Scientist: The target is PTS sugar transporter subunit IIA from Clostridium, with the sequence: MDISKLINVHTIKLELEAKDKIDVISQLADMLDKDGTLKDKDRFIQDVLDREKEYTTGVGREIAIPHGKSEGVKSTSIALARLKNSVDWKSLDDNPVKLVFLLAVKKEDECEMHLRILSKIAVNLMEDEFVERLFTAKDEEEILKIINQIN

The starting minibinder is: HRRDRRDRRRRERAARARIMARGLLKLLEIPAKKSPSPKVRDIIFEYYEELIERVERIIERAARQ

A model of the two together, with the target as the first chain:
Amino acid sequence: MDISKLINVHTIKLELEAKDKIDVISQLADMLDKDGTLKDKDRFIQDVLDREKEYTTGVGREIAIPHGKSEGVKSTSIALARLKNSVDWKSLDDNPVKLVFLLAVKKEDECEMHLRILSKIAVNLMEDEFVERLFTAKDEEEILKIINQIN
Amino acid sequence: HRRDRRDRRRRERAARARIMARGLLKLLEIPAKKSPSPKVRDIIFEYYEELIERVERIIERAARQ
């Protein structure tokens, strides 16, 4: 699975201003919709929020990975935001979030694909250098280079 | 004092790694429970092994310093 094919410069935002978790998810979903990978943005957003209610995706170190497998997704895709100001996500380490990966999964795709995407991202987030590079990247192309190392 | 500060930073790094690993374990468990299968179980097992290995390396590195 090549994660770098699921994200591009149009779905990366390095200075996102957002007031809360729902606003972050909505703005990232809008980026995916404008990129053409959603067919029902509102349905997708609701499915992501429903998943968030089950258990926080704020995994610590100021990082969250909201995601949803949804009828509203046309093509499996990823949006990434680095937030200008931290946003509460009820994270396990009690820190607010500044880096967000939003994963949109097409409903017809197998569960194994969904899990493989999440696991590749998650395992790399344990690496201090990988995380530091994401927080200090100067532009979207640098983010893409860093993401390309997941594969 | 220097040795104490280095030991504290190492313990804090290890504790932070355990907390994040716990969060990452939960990340996949919820979608996996919605579509259980032998393939899903294998992916989850491989994932757990990789997370455990990385936590152990962080702890081992801290013990050597």

Every structure and effect here is computed, and none has been confirmed by experiment.

The first edit is Met20 to Arg, in the binder's first helix. The methionine lies against the target's Val59, Arg61, Leu125 and Met126. Does arginine improve the fit?

Colleague: No, predicted binding worsens. The arginine forms a salt bridge with the target's Asp128 and a hydrogen bond to the Met126 backbone, but it leaves Val59 and Leu125 and brings its positive charge close to Arg61. The new bonds probably cannot repay that repulsion and the lost hydrophobic contact. Met20 stays.

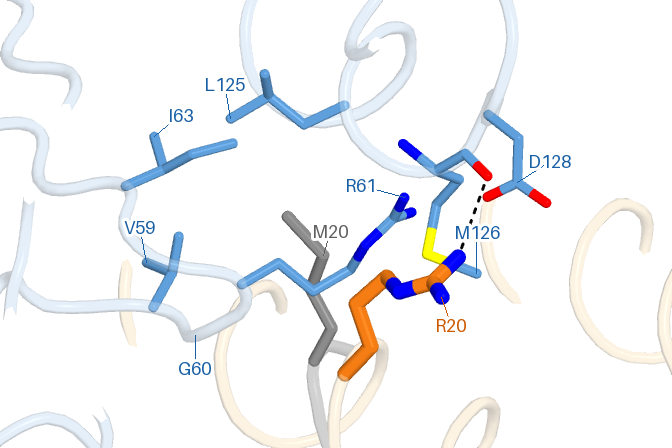
Met20 to Arg near the target's Val59, Arg61, Met126 and Asp128, with the old side chain gray, the new one orange and target residues blue. Only one of the repeated predictions is pictured each time, with dashes for its possible hydrogen bonds; the text goes by what most predictions agree on, which may be fewer bonds.

Scientist: Binder Leu27, in the same helix, touches the target's Thr57, Ile65, His67 and Leu118. Does Leu27 to Asn help, hurt or do neither?

Colleague: It is predicted to help, giving the best design so far. Asparagine gives up Leu118, keeps the other contacts, and hydrogen-bonds to the target's Arg51 and Thr56 backbone. This site is partly polar, so an amide likely satisfies groups that leucine can only cover.

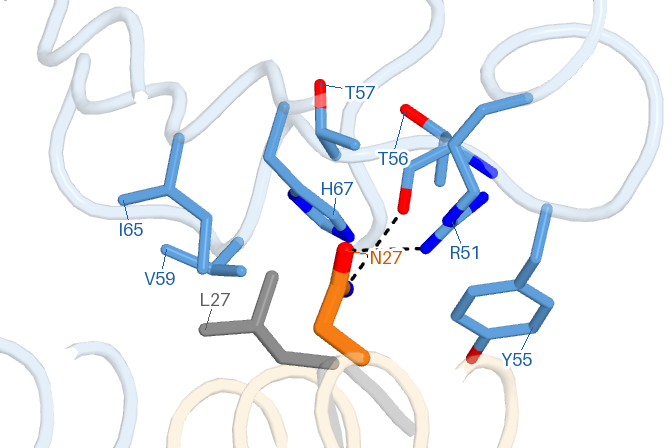
Leu27 to Asn, with the target's Arg51, Thr56, Thr57, Ile65 and His67.

Scientist: Next come Leu24 to Met, Asn27 to Tyr and Leu28 to Ser. Asn27 makes those hydrogen bonds, Leu24 meets the target's Val59, Ala122 and Met126, and Leu28 meets Leu115, Leu118 and Ser119. Is the combination neutral?

Colleague: No, it is predicted to be very detrimental, and the binder finds no reliable placement. Tyrosine may crowd the asparagine's site, and serine offers little hydrophobic surface, but the effects cannot be separated. All three edits are dropped.

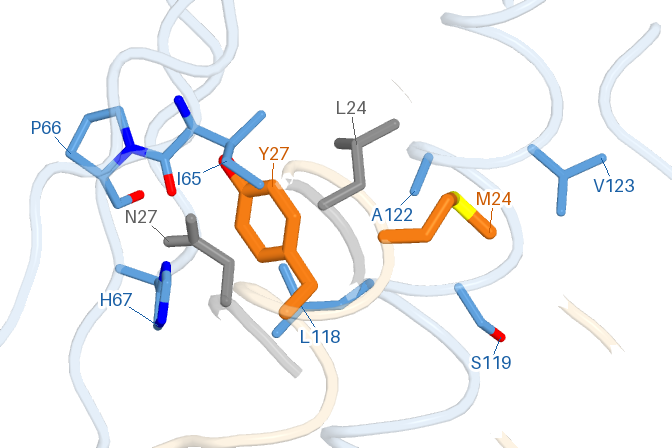
Asn27 to Tyr and Leu24 to Met, overlaid on the earlier pose near the target's Ile65, His67, Leu118 and Ala122.

Scientist: Ala21, in the binder's first helix, rests against the target's Met126. Does Ala21 to Lys make the surfaces more complementary?

Colleague: No, modelled binding worsens, so alanine stays. Lysine only grazes Met126 and finds no charged partner. A small nonpolar group may sit better beside that methionine, though the contacts explain little.

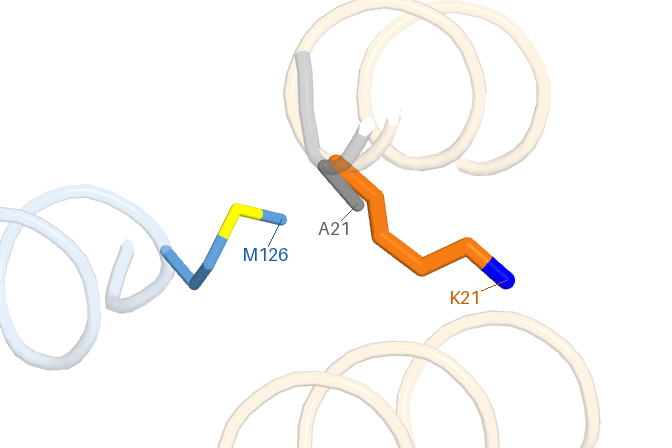
Ala21 to Lys beside the target's Met126.

Scientist: How would you rate Ala17 to Phe, Ile30 to Asp and Tyr47 to Asn together? In the first helix, Ala17 skims the target's Met126, and Ile30 touches its Arg51, Glu54 and Tyr55. In the second, Tyr47 covers the target's Ser119, Ala122 and Val123.

Colleague: They hurt greatly in the prediction, which leaves the binding position uncertain, and none is kept. Shrinking positions 30 and 47 to polar groups plausibly costs packing, and aspartate could repel the target's Glu54. No single edit can be blamed.

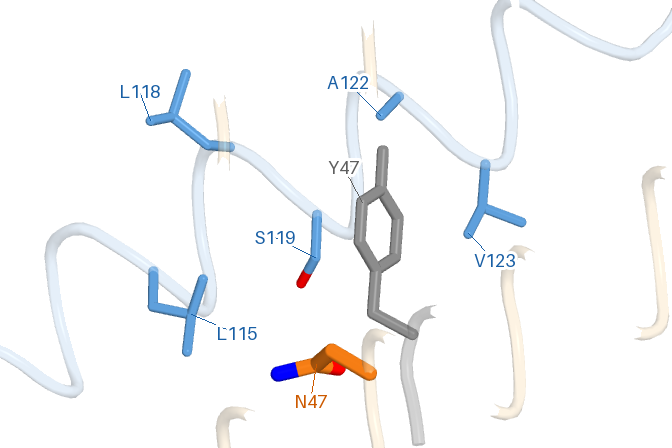
Tyr47 to Asn, with the target's Ser119, Ala122 and Val123.

Scientist: Met20 to Arg comes up again, now with Asn27 present. The binder's methionine still contacts the target's Val59, Arg61, Leu125 and Met126. Is the edit neutral here?

Colleague: No, predicted binding is far worse, with no dependable arrangement of the complex. Both designs with this edit suggest that a positive charge suits this largely hydrophobic patch poorly. Met20 remains.

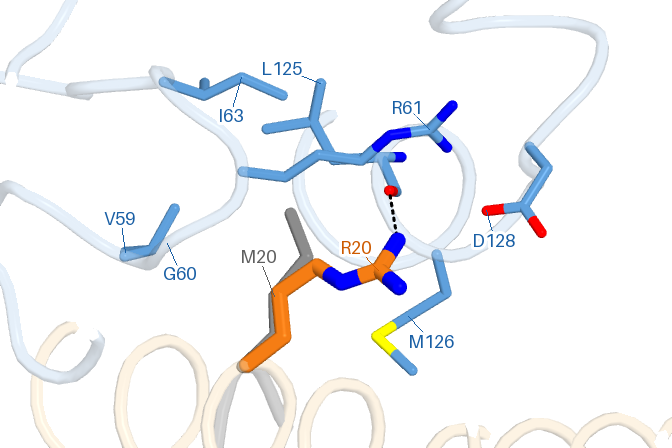
Met20 to Arg, with the target's Val59, Arg61, Leu125 and Met126.

Scientist: Val40, in the binder's second helix, touches the target's Cys111 and Leu115. Does Val40 to Met fit better?

Colleague: No, binding is expected to worsen. Methionine keeps those neighbors and reaches the target's Glu112, but farther along, binder Arg54 loses its hydrogen bond to the target's Val123 backbone. The longer side chain may nudge the helix, although the contacts don't settle it. Valine stays.

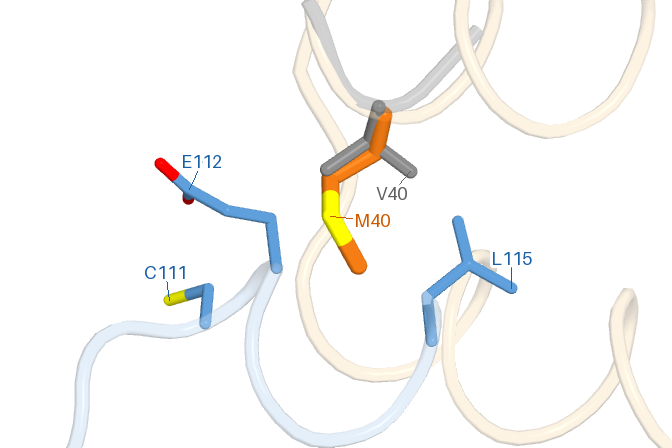
Val40 to Met, with the target's Cys111, Glu112 and Leu115.

Scientist: What about Leu24 to Ser alone, where the binder's leucine sits against the target's Val59, Ala122 and Met126? Helpful, harmful or neutral?

Colleague: Very harmful by prediction, and the binder no longer docks convincingly. Serine is small and polar, so it probably leaves a gap among these nonpolar residues. As a lone edit, it points to Leu24 as an anchor, and leucine is retained.

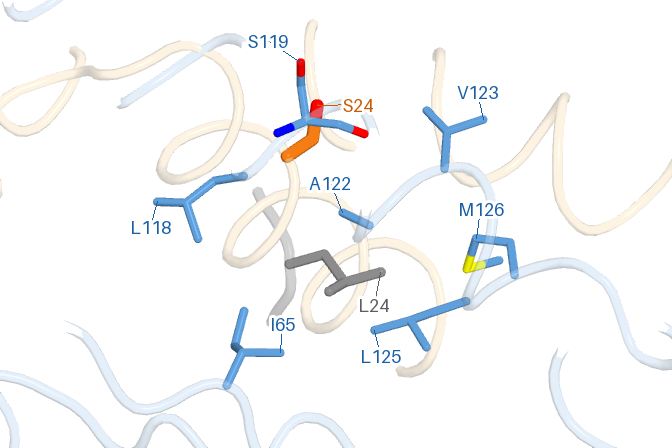
Leu24 to Ser, overlaid on the earlier pose near the target's Ala122, Leu125 and Met126.

Scientist: Now Arg13 to Asn, Ile43 to Pro and Arg54 to Leu. Arg13 has no lasting target contact. In the second helix, Ile43 touches the target's Glu112, Leu115 and Arg116, while Arg54 meets Val123 and Met126 and pairs with Glu127. Is this set neutral?

Colleague: No, the computed loss is large, and the set is discarded. Asn13 stays off the target, Pro43 loses steady contact, and Leu54 keeps only Val123. Binder Val40 and Tyr47 shed contacts too. Proline lacks the backbone hydrogen that a helix needs, making it a likely but unproven culprit.

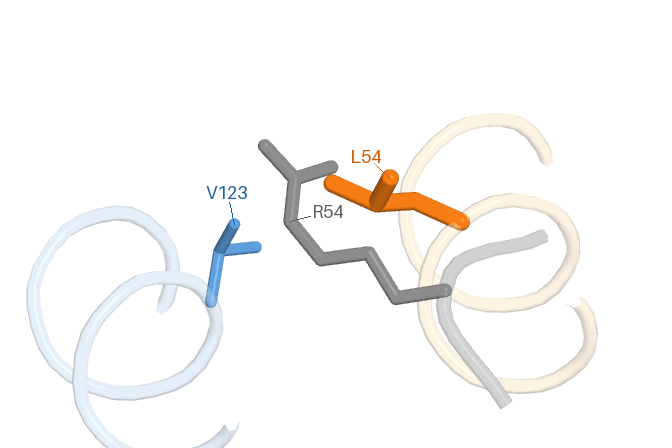
Arg54 to Leu beside the target's Val123, with the old binder overlaid on the new pose.

Scientist: The next design has Ile43 to Leu, Tyr47 to Phe and Leu51 to Met, all in the second helix. Ile43 meets the target's Glu112, Leu115 and Arg116, Tyr47 meets Ser119, Ala122 and Val123, and Leu51 just brushes Met126. Does complementarity improve?

Colleague: Yes, predicted binding improves greatly, making this the best design so far. Leu43 and Phe47 keep the same partners, and Met51 settles against the target's Val123 and Met126, although binder Arg54 loses its backbone hydrogen bond. Leucine favors helices, phenylalanine has no hydroxyl to bury, and methionine reaches farther. Any of these could contribute, and all three carry forward.

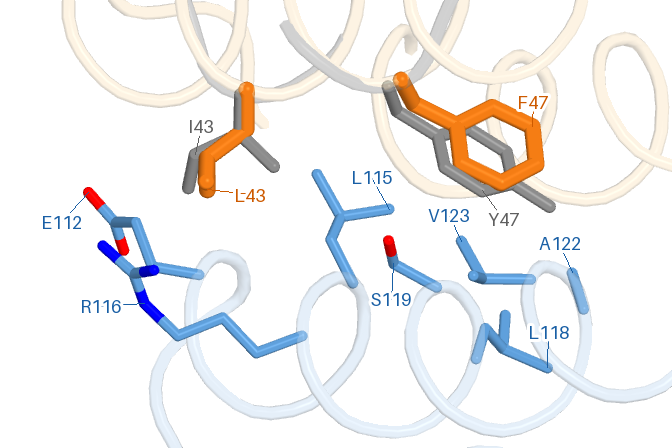
Ile43 to Leu and Tyr47 to Phe, with the target's Glu112, Leu115, Arg116, Ser119, Ala122 and Val123.

Scientist: Rate Ala21 to Leu, Lys34 to Leu and Lys39 to Phe. Ala21 touches the target's Met126, Lys34 forms a salt bridge with its Glu54, and Lys39, in the second helix, lies against its Glu112.

Colleague: Together they badly hurt predicted binding and are set aside. Leu21 hardly reaches Met126, and Leu34 has no stable partner. Phe39 still meets Glu112, but binder Val40 and Leu43 lose it. Removing positive charges beside glutamates may be costly, though no edit is isolated.

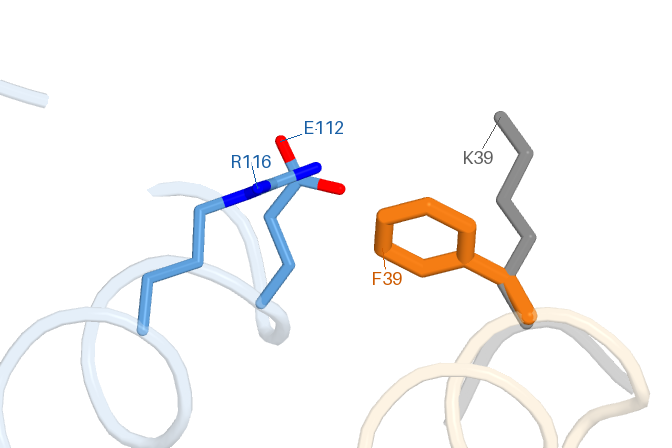
Lys39 to Phe, with the target's Glu112 and Arg116.

Scientist: Are Arg22 to Ala, Gly23 to Ala and Lys39 to Ala neutral together? In the first helix, Arg22 makes no steady target contact and Gly23 skims the target's Tyr55, Val59 and Leu92. Lys39 touches its Glu112.

Colleague: Yes, about neutral in the prediction, so they aren't adopted. Ala22 stays clear of the target, Ala23 rests on Val59, and Ala39 still touches Glu112. The charge on Lys39 therefore seems dispensable, unless the effects cancel.

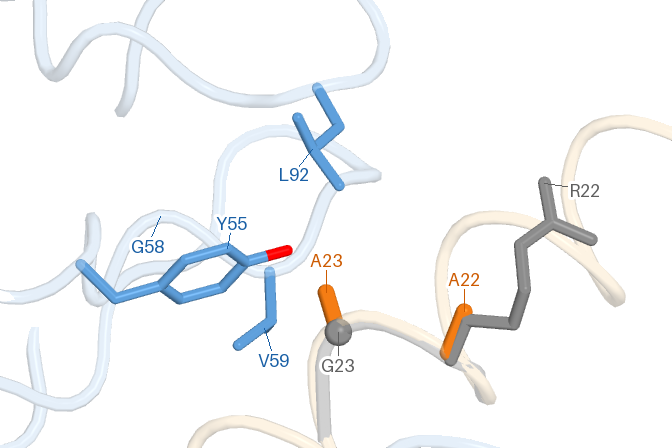
Gly23 to Ala and Arg22 to Ala, with the target's Tyr55, Gly58, Val59 and Leu92.

Scientist: Then Gly23 to Leu, Lys39 to His and Met51 to Trp. Gly23 lies near the target's Tyr55, Val59 and Leu92, Lys39 against Glu112, and Met51 against Val123 and Met126. Do these improve the match?

Colleague: No, modelled binding is much worse, and no trustworthy complex emerges. Leucine or tryptophan may be too bulky for the space available, though the cause is unresolved. These edits are left behind.

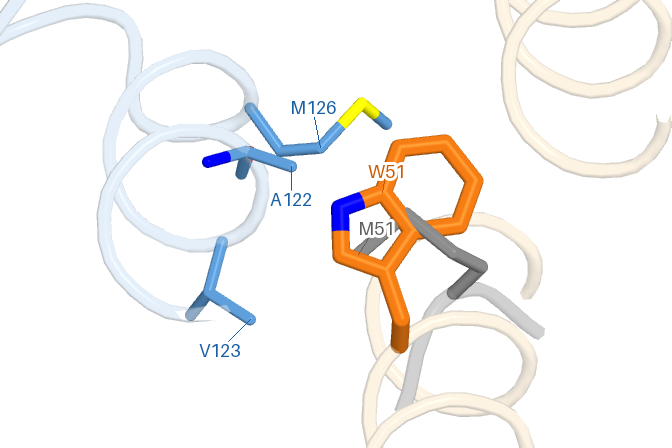
Met51 to Trp, overlaid on the earlier pose near the target's Ala122, Val123 and Met126.

Scientist: How does Gly23 to Ala rate on its own, given the glycine's faint contact with the target's Tyr55, Val59 and Leu92?

Colleague: Predicted binding is about the same. The added methyl group touches Val59, so there appears to be room for it but little to gain. Glycine stays.

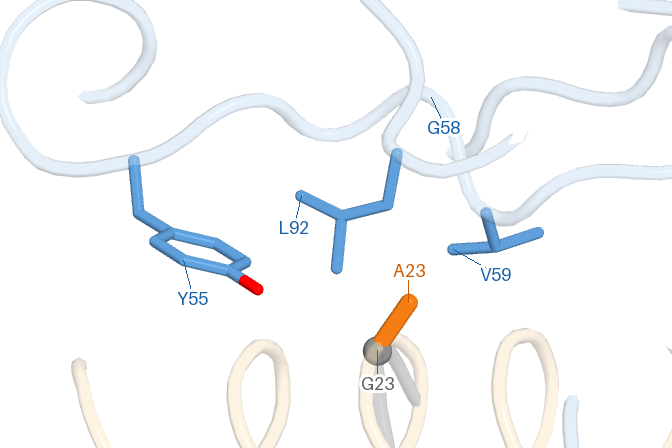
Gly23 to Ala, with the target's Tyr55, Val59 and Leu92.

Scientist: Binder Arg54 touches the target's Val123 and Met126 and forms a salt bridge with Glu127. Is Arg54 to Val neutral?

Colleague: Yes, it is computed to be roughly neutral and isn't carried forward. Valine keeps only Met126, but the binder's own Arg57 and Arg61 now pair with the target's Glu127, which may compensate. That adds to the suspicion that proline, more than the loss of Arg54, harmed the earlier design.

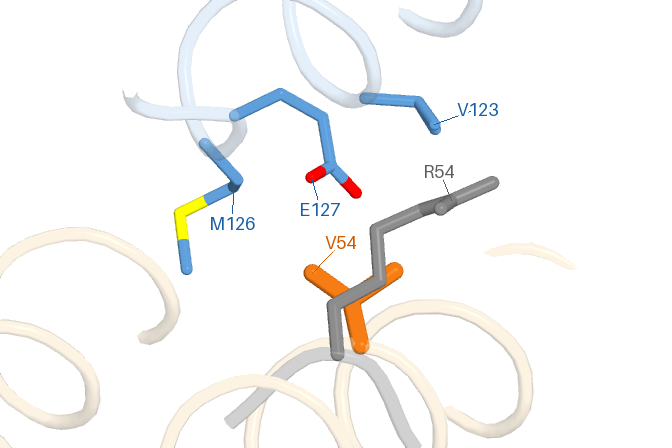
Arg54 to Val, with the target's Val123, Met126 and Glu127.

Scientist: Ile19, in the binder's first helix, touches the target's Leu92. Does Ile19 to Val improve the fit?

Colleague: No, predicted binding is essentially unchanged. Valine still reaches Leu92, so isoleucine's extra carbon seems to matter little. Ile19 stays.

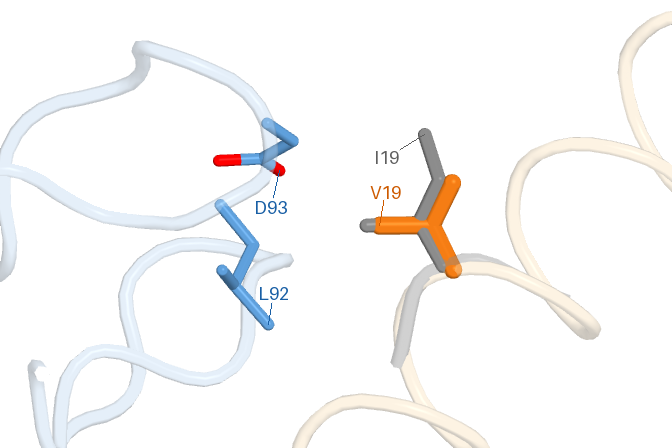
Ile19 to Val, with the target's Leu92 and Asp93.

Scientist: Which design is best overall?

Colleague: The one carrying Leu27 to Asn, Ile43 to Leu, Tyr47 to Phe and Leu51 to Met. It is predicted to bind far better than the start, with a confidently modelled interface. Its sequence is: HRRDRRDRRRRERAARARIMARGLLKNLEIPAKKSPSPKVRDLIFEFYEEMIERVERIIERAARQ

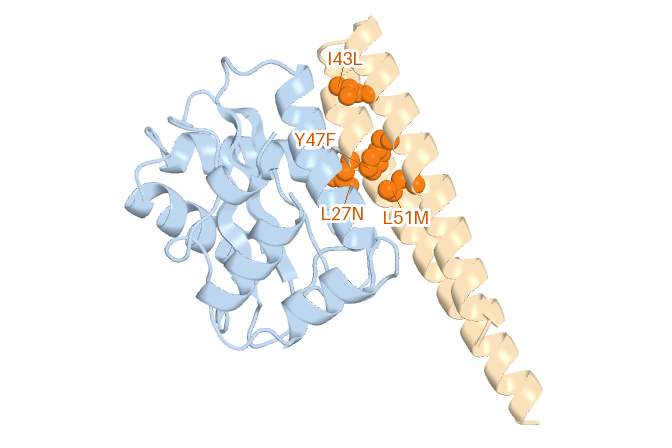
The final complex, with the target pale blue, the binder pale orange and the side chains that differ from the start as orange spheres.

Scientist: So what does this target want from a binder?

Colleague: The predictions favor hydrophobic side chains along the target's helical face from Leu115 to Met126 and against its Val59 loop. Binder Met20 and Leu24 have the clearest support, with Leu28 alongside and Leu43, Phe47 and Met51 favored as a group. At position 27 they favor asparagine, which can hydrogen-bond to the target's Arg51 and Thr56 backbone.

Compact residues suit binder positions 21, 23 and 40, while 19 and 54 tolerate valine. Lys34 opposite the target's Glu54 seems worth keeping, though it is never changed alone. The predictions argue against arginine at 20, lysine at 21, serine at 24 and methionine at 40, and less certainly against proline in the second helix or bulky groups at 23 and 51.